The target is the glycine--tRNA ligase beta subunit from Acinetobacter.

Target sequence: PTGSKDPFALRRSAIGILRLIIENELDVTIEELVNFALQGYGDVVKDHDKTRADAVAFLEGRYRAKYEDQGVAVDVIQAVQAFAPKSPLDFDKRVTAVNHF

Starting binder: MSEKEEMKEFLLKIFRVPGKIAAKKVKKAGSSEDSELYALLSVLDRAEKALKAFLKKDGDKKKAFEEAMKEFEEELQ

Predicted complex (target, then binder):
């Protein structure tokens, strides 16, 4: 109820999903998640390509907040974003590697 | 199939079912591009909840999966 139109609730849920994927070492890409959600939509969505891109960008945008909350320097987050990892697990492995150096 | 593959399959199924719910919301609301994105993302809370229930280590994963799918199927009715 309280979170159905709350953009902060959407961001928190997105971060939560990314965290669960990483903690449980699930080998899934953000695009796979979005594509499966779009399959449920069928033809209701007029522009699948745009909606896919926007949803992927929304989820990938959660990395900044997630790692800043953990105290990771923005430089590290940006360096990993430049590698464009396809999965949250790969993203996290790269953050760990870069942050360790 | 490994435990990690089963968890991945469950996660993907969780995202597909909420997509159907989101599609009904878009159909009812009439659309703009923002309403379509919002509808797609609006089920994230349910997806996270279902995934947490499935991954609960002290719980029965099969039961958690069945309960999550039943809840989603009831919303589609």
């Amino acid at each position: 109820p309280t979170g159905s139109k709350d953009p902060f609730a959407l961001r928190r849920s997105a971060i939560g999903i990314l965290r669960l994927i990483i903690e449980n070492e699930l080998d899934v890409t953000i695009e796979e998640l979005v594509n499966f959600a779009l399959q449920g939509y069928g033809d209701v969505v007029k522009d699948h390509d745009k909606t896919r891109a926007d949803a992927v960008a929304f989820l990938e945008g959660r990395y900044r907040a997630k790692y800043e909350d953990q105290g990771v320097a923005v430089d590290v987050i940006q360096a990993v974003q430049a590698f464009a990892p396809k999965s949250p697990l790969d993203f996290d492995k790269r953050v760990t590697a870069v942050n360790h150096f | 199939m490994s435990e990690k593959e089963e968890m991945k399959e469950f996660l993907l199924k969780i995202f597909r079912v909420p997509g159907k719910i989101a599609a009904k919301k878009v159909k009812k609301a009439g659309s703009s591009e923002d309403s379509e994105l919002y509808a797609l993302l609006s089920v994230l809370d349910r997806a996270e909840k279902a995934l947490k229930a499935f991954l609960k280590k002290d719980g029965d994963k099969k039961k958690a999966f069945e309960e999550a799918m039943k809840e989603f199927e009831e919303e589609l009715q």

All structures and outcomes here are computed, not measured, with each effect judged by comparing predicted interfaces.

## Candidate 1

In p.Glu36Ala/p.Ala39Leu/p.Leu55Ile, all the changes fall on the binder's second helix. Glu36 and Ala39 hydrogen-bond through their backbones to target Tyr41, and Leu55 rests against target Asn24. The candidate scores level with the starting design, which remains the running best. Leu39 now packs against target Tyr41, but both hydrogen bonds disappear, so gains and losses may cancel.

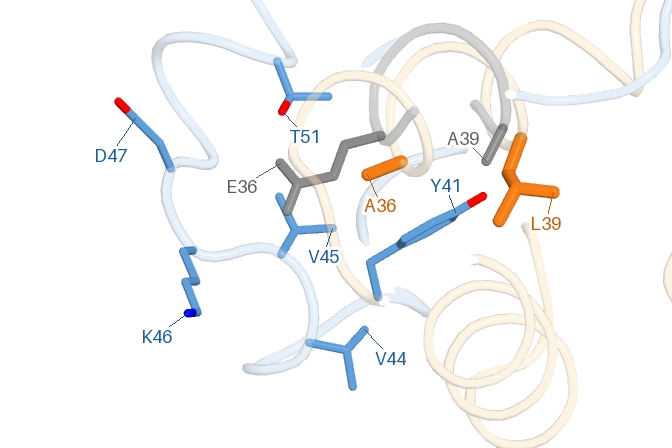
The p.Glu36Ala/p.Ala39Leu sites near target Tyr41 and Val45, with old side chains gray, new ones orange and target residues blue. Here and below, any dashes link polar atoms that lie close in one sampled model; some don't hold up in repeat predictions, and the text doesn't count them.

## Candidate 2

Next comes p.Lys4Leu/p.Ala23Tyr/p.Leu40Trp. Binder Lys4 forms a salt bridge with target Glu25, Ala23 touches target Tyr41 and Val44, and Leu40 meets target Ala37, Leu38 and Tyr41. The prediction puts this candidate far behind, with no reliable placement on the target. Two bulky rings may crowd the space around target Tyr41.

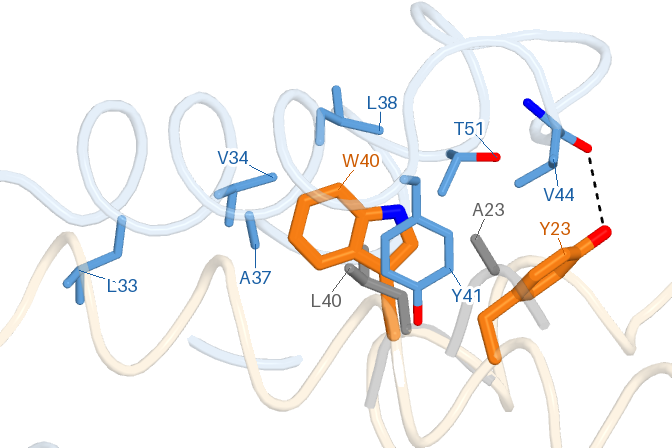
The p.Ala23Tyr/p.Leu40Trp sites with target Ala37, Leu38, Tyr41 and Val44.

## Candidate 3

The pair p.Leu44Pro/p.Leu55Ile replaces binder Leu44, which lies against target Ala14 and Ile17, and Leu55, beside target Asn24. It underperforms in silico, and its position on the target is uncertain. Proline lacks a backbone amide hydrogen and plausibly disturbs the second helix here.

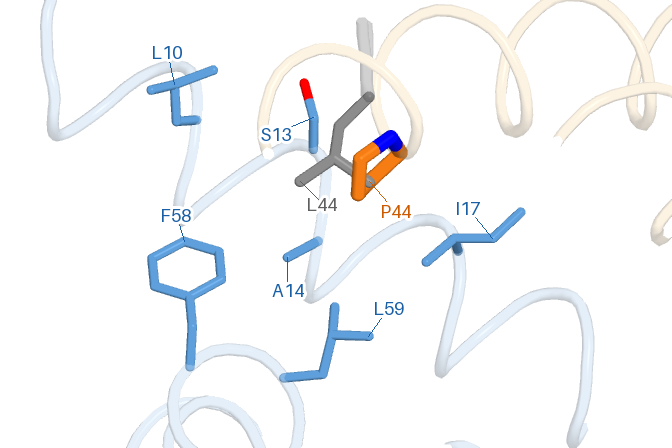
The p.Leu44Pro site with target Leu10, Ala14 and Ile17.

## Candidate 4

With p.Arg16Trp/p.Ser42Asp/p.Glu48Arg, both binder helices change. Arg16 contacts target Phe36 and Gln39, Ser42 grazes target Leu10, and Glu48 hydrogen-bonds to target Ser13 while covering target Gly16 and Ile17. The result scores far below the running best. No dependable complex emerges, so the charge reversal at position 48 is only one possible cause.

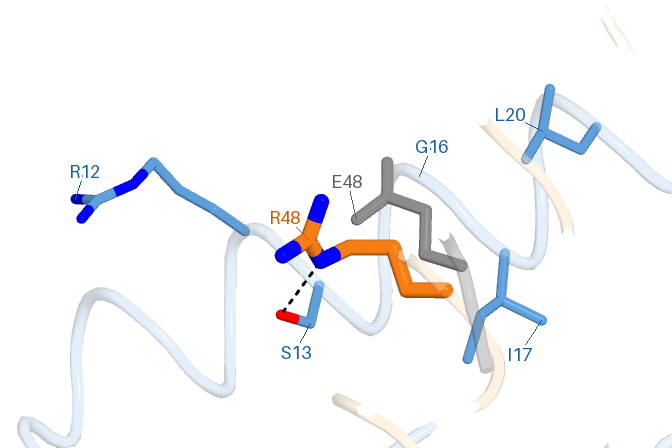
The p.Glu48Arg site with target Arg12, Ser13 and Ile17.

## Candidate 5

In p.Arg16Leu/p.Leu41Gln, the binder gives up an arginine hydrogen-bonded to target Gln39 and a leucine touching target Leu10 and Phe58. It comes out far behind in the prediction and cannot be placed with confidence. Polar glutamine probably suits those hydrophobic neighbors poorly.

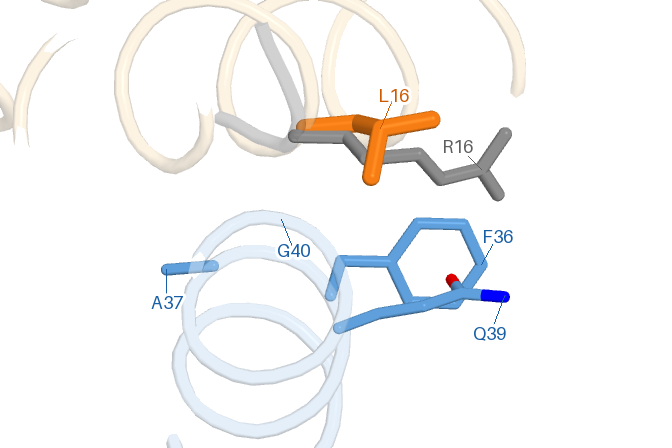
The p.Arg16Leu site with target Phe36 and Gln39.

## Candidate 6

The combination p.Arg16Leu/p.Ala39Leu revisits binder Arg16, on target Phe36 and Gln39, and Ala39, whose backbone bonds to target Tyr41. It outperforms the start in silico and becomes the running best. Leu16 preserves the arginine's packing, while Leu39 keeps the backbone bond and adds contact with the tyrosine. Extra nonpolar contact may help, though neither change is isolated. Since Leu16 is tolerated here, Gln41 is the likelier liability in candidate 5.

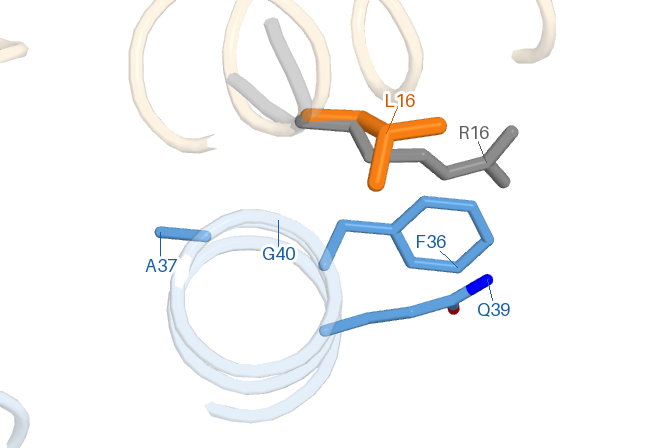
The p.Arg16Leu site with target Phe36, Ala37 and Gln39.

## Candidate 7

Two binder glutamates are replaced in p.Glu36Lys/p.Glu48Trp. Glu36 hydrogen-bonds to the backbone of target Lys46 and Asp47, and Glu48 to target Ser13. The candidate scores far below the running best, without a trustworthy docking position. Tryptophan may be too large to lie against the target helix, although Lys36 could also contribute.

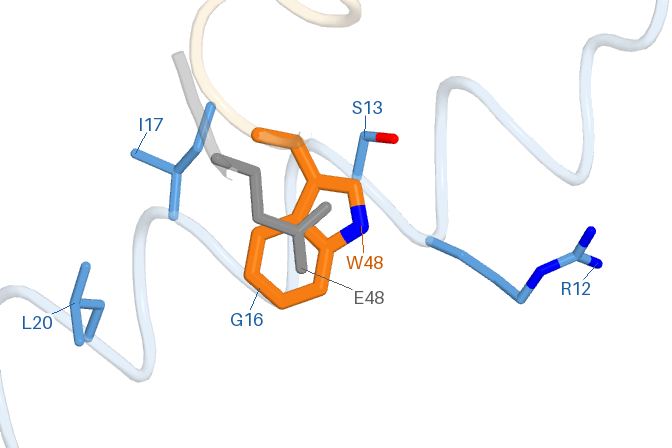
The p.Glu48Trp site with target Ser13, Gly16 and Ile17.

## Candidate 8

In p.Phe15Leu/p.Glu48Leu, leucines replace binder Phe15, which touches target Ile17, Leu33 and Ala37, and Glu48, the partner of target Ser13. This pair underperforms badly in silico, leaving the complex unresolved. Three different replacements of Glu48 now accompany large losses, suggesting that its hydrogen bond matters, though none is made alone.

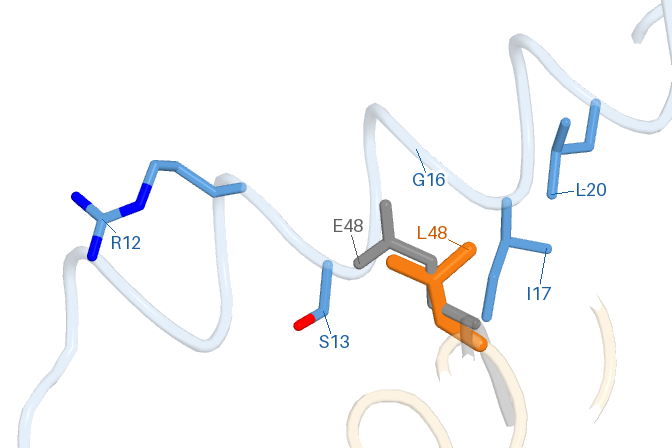
The p.Glu48Leu site with target Ser13 and Ile17.

## Candidate 9

The changes p.Leu16Val/p.Leu51Glu affect binder Leu16, against target Phe36 and Gln39, and Leu51, against target Leu20. The candidate falls far behind in the prediction, and no reliable contacts can be read. Valine favors helices less than leucine does, and glutamate brings charge to a hydrophobic contact; either could be responsible.

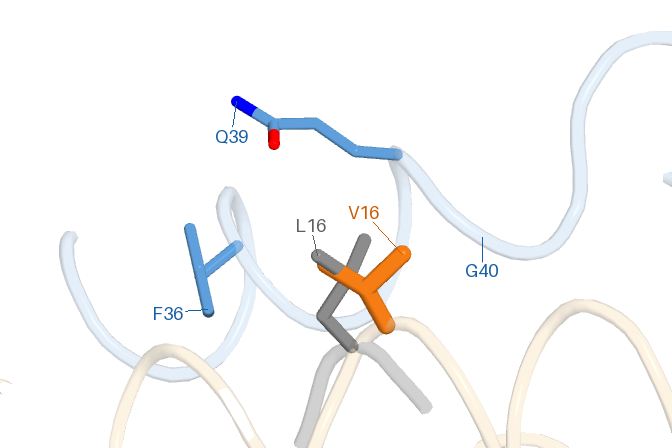
The p.Leu16Val site with target Phe36 and Gln39.

## Candidate 10

In p.Ala23Gly/p.Ser42Asn, both binder positions adjoin target Tyr41: Ala23 packs against it and target Val44, and Ser42 hydrogen-bonds to it. The prediction is essentially a tie, so the running best stands. Gly23 makes only faint contact and Asn42 meets target Ser4 instead, suggesting that neither original side chain is essential.

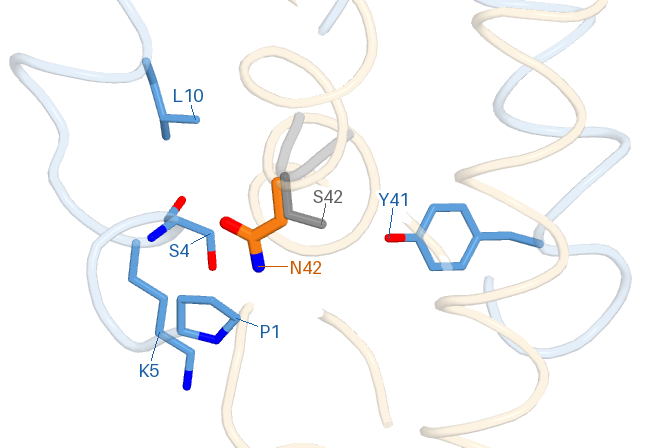
The p.Ser42Asn site with target Ser4 and Tyr41.

## Candidate 11

Acidic residues enter the second helix with p.Leu37Glu/p.Leu51Asp. Binder Leu37 lies on target Asp54 and Ala55, and Leu51 on target Leu20. The result scores far below the running best. Glu37 has no lasting contact, perhaps because target Asp54 repels it. Asp51 still touches target Leu20 and gains a salt bridge to target Arg19, so a new ion pair does not guarantee a better prediction.

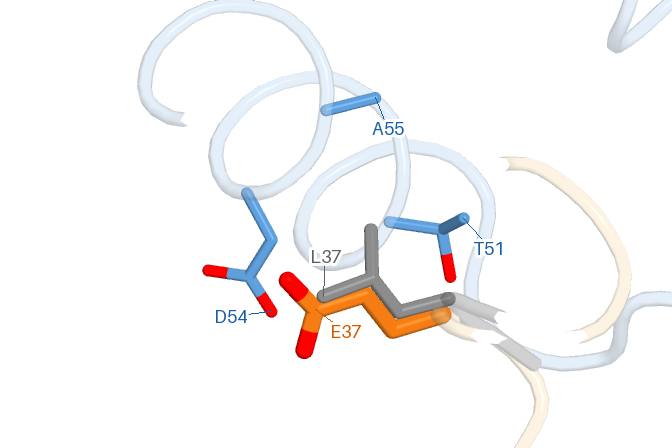
The p.Leu37Glu site with target Asp54 and Ala55.

## Candidate 12

The set p.Ala23Gly/p.Asp45Pro/p.Leu55Ile alters binder Ala23, against target Tyr41 and Val44; Asp45, just reaching target Ser13; and Leu55, against target Leu20 and Asn24. It comes out ahead in the prediction, and all three changes carry forward. Pro45 packs against target Leu10 and Ser13, Ile55 keeps the leucine's partners, and binder Lys20 gains a backbone hydrogen bond to target Gly40. These additions may outweigh both proline's usual cost in a helix and the packing lost at Gly23.

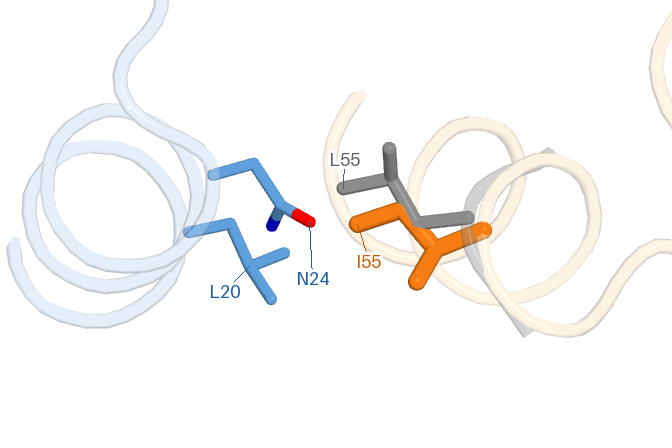
The p.Leu55Ile site with target Leu20 and Asn24.

## Candidate 13

In p.Leu16Lys/p.Ala22Lys, lysines replace first-helix residues: Leu16, touching target Phe36 and Gln39, and Ala22, touching target Tyr41. The candidate scores about even with the running best and is not kept. Lys22 finds no regular partner, but Lys16 still lies against target Phe36, probably using the hydrocarbon part of its side chain.

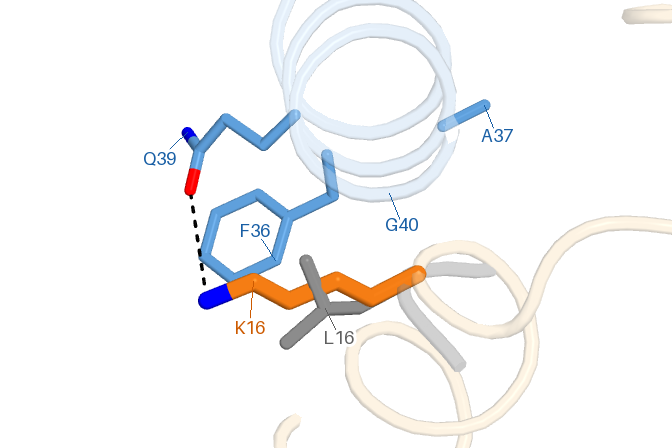
The p.Leu16Lys site with target Phe36 and Gln39.

## Candidate 14

The pair p.Glu36Ala/p.Leu41Tyr replaces binder Glu36, which contacts target Val45 and Lys46, and Leu41, which contacts target Leu10 and Phe58. It outperforms the running best in silico and takes its place. Ala36 now rests on target Asp54 and Ala55. Binder Tyr41 retains target Leu10 and hydrogen-bonds to the backbone of target Lys5 and Asp6, while binder Leu37 takes over target Phe58. A ring with a polar tip seems suited to this border between hydrophobic surface and loop, though Ala36 may share the credit.

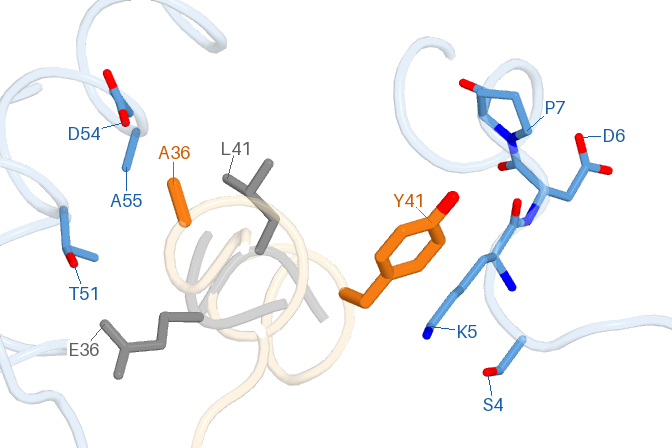
The p.Glu36Ala/p.Leu41Tyr sites with target Lys5, Asp6, Asp54 and Ala55.

## Candidate 15

In p.Lys28Glu/p.Ser31Leu/p.Tyr41Leu, two changes in the binder's loop accompany a reversal. Lys28 has no consistent partner, Ser31 brushes target Val44 and Lys46, and binder Tyr41 bonds to target Lys5 and Asp6. The candidate scores below the running best. The binder shifts, with Leu31 on target Val44 and Leu41 on target Ala55 and Phe58. Losing the tyrosine's reach to the target loop is a plausible cause.

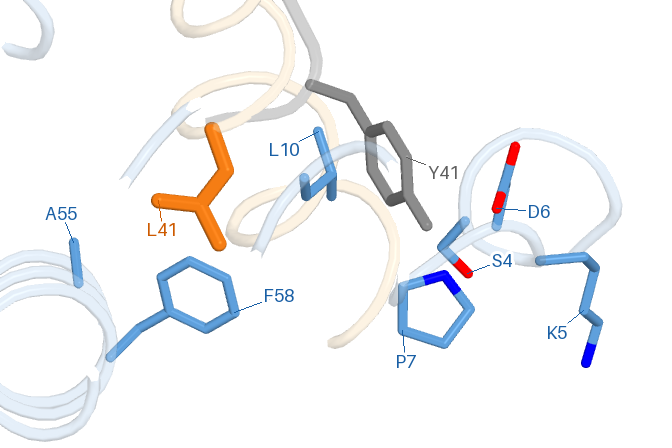
The p.Tyr41Leu site with target Lys5, Asp6 and Phe58.

## Candidate 16

The changes p.Ser35Lys/p.Leu44Tyr enlarge binder Ser35, beside target Thr51, and Leu44, among target Leu10, Ala14 and Leu59. In the prediction, the candidate comes out far behind. Lys35 loses steady contact, and Tyr44 meets target Ser13, Ala14, Phe58 and Leu59. The binder moves, taking its Ala36 off target Asp54 and Ala55, perhaps because the ring needs too much room.

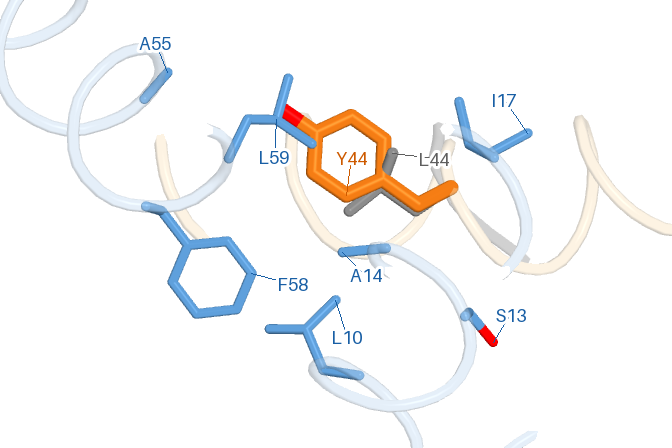
The p.Leu44Tyr site with target Ala14, Phe58 and Leu59.

## Candidate 17

In p.Gly19Phe/p.Ala47Thr, binder Gly19 starts in slight contact with target Gly40 and Tyr41, and Ala47 lies against target Ile17. The pair underperforms by a wide margin in silico. Thr47 keeps that contact, and Phe19 makes a backbone hydrogen bond to target Tyr41, but binder Lys20 loses its bond to target Gly40. These modest differences do not explain so large a drop.

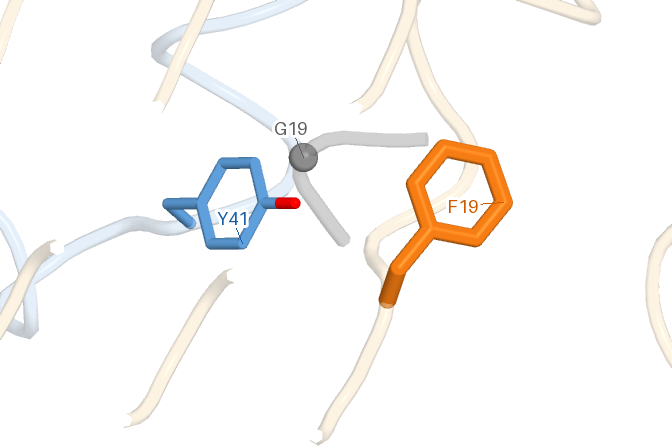
The p.Gly19Phe site with target Tyr41, the old binder overlaid on the new pose.

## Candidate 18

Next, p.Met7Leu/p.Leu44Arg replaces binder Met7, against target Asn24 and Leu26, and Leu44, against target Leu10, Ala14 and Leu59. It scores far below the running best and yields no convincing arrangement. Burying a long, charged arginine among nonpolar residues is the likelier problem.

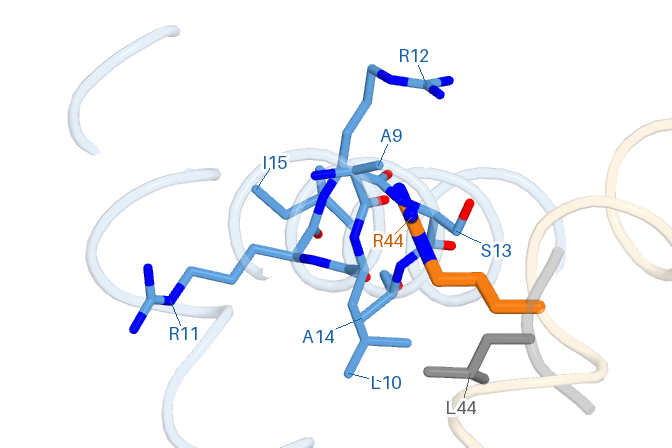
The p.Leu44Arg site with target Leu10 and Ala14, the variant overlaid on the earlier design's pose.

## Candidate 19

The same binder residues change in p.Met7Ile/p.Leu44Ile: Met7 beside target Asn24 and Leu26, and Leu44 among target Leu10, Ala14 and Leu59. This candidate comes out ahead in the prediction and is kept. Ile7 retains target Leu26, and Ile44 spans target Leu10, Ser13, Ala14 and Ile17. Branching nearer the backbone may fit this helical face better, although the two changes cannot be separated.

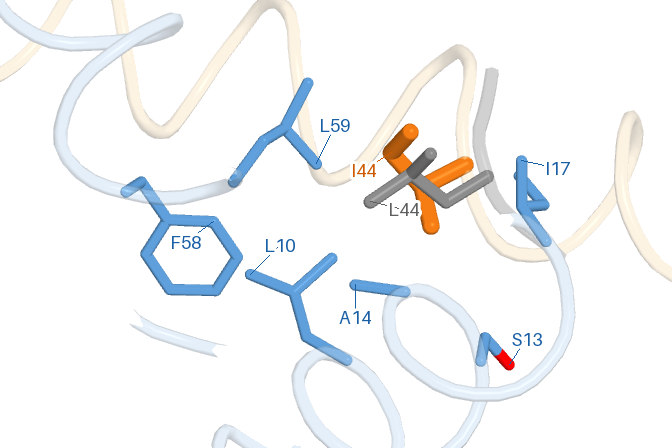
The p.Leu44Ile site with target Leu10, Ser13, Ala14 and Ile17.

## What the target wants

Candidate 19 is the overall best, scoring far above the start with a confidently predicted interface. It carries p.Met7Ile/p.Arg16Leu/p.Ala23Gly/p.Glu36Ala/p.Ala39Leu/p.Leu41Tyr/p.Leu44Ile/p.Asp45Pro/p.Leu55Ile.

Final binder: MSEKEEIKEFLLKIFLVPGKIAGKKVKKAGSSEDSALYLLYSVIPRAEKALKAFIKKDGDKKKAFEEAMKEFEEELQ

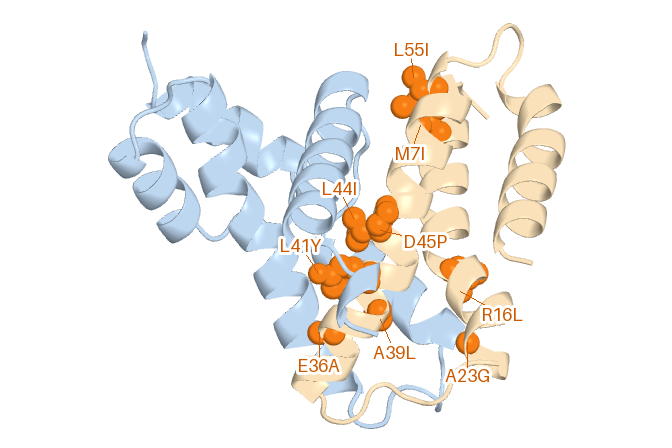
The final complex, with the target pale blue, the binder pale orange and side chains that differ from the start as orange spheres.

The predictions favor two helices with a largely hydrophobic face. On the first, binder Ile7, Leu11, Leu12, Phe15 and Leu16 cover target Ile17, Ile21, Leu26, Leu33 and Phe36. On the second, Leu39 meets target Tyr41, Leu40 reaches target Phe58 and Leu59, and a medium-sized aliphatic residue at 44 fits against target Leu10 and Ala14. Small Ala36 sits by target Ala55, while Leu51 and Ile55 cover target Leu20.

The favored designs also place polar groups selectively: binder Glu48 bonds to target Ser13, Lys4 pairs with target Glu25, and a tyrosine at binder position 41 reaches the target loop at Lys5 and Asp6.

Because changes come in groups, the cautions are inferences. The predictions disfavor replacing binder Glu48, or introducing proline, tyrosine or arginine at 44, glutamine at 41, acidic residues at 37 and 51, or bulky rings at 19, 23 and 40.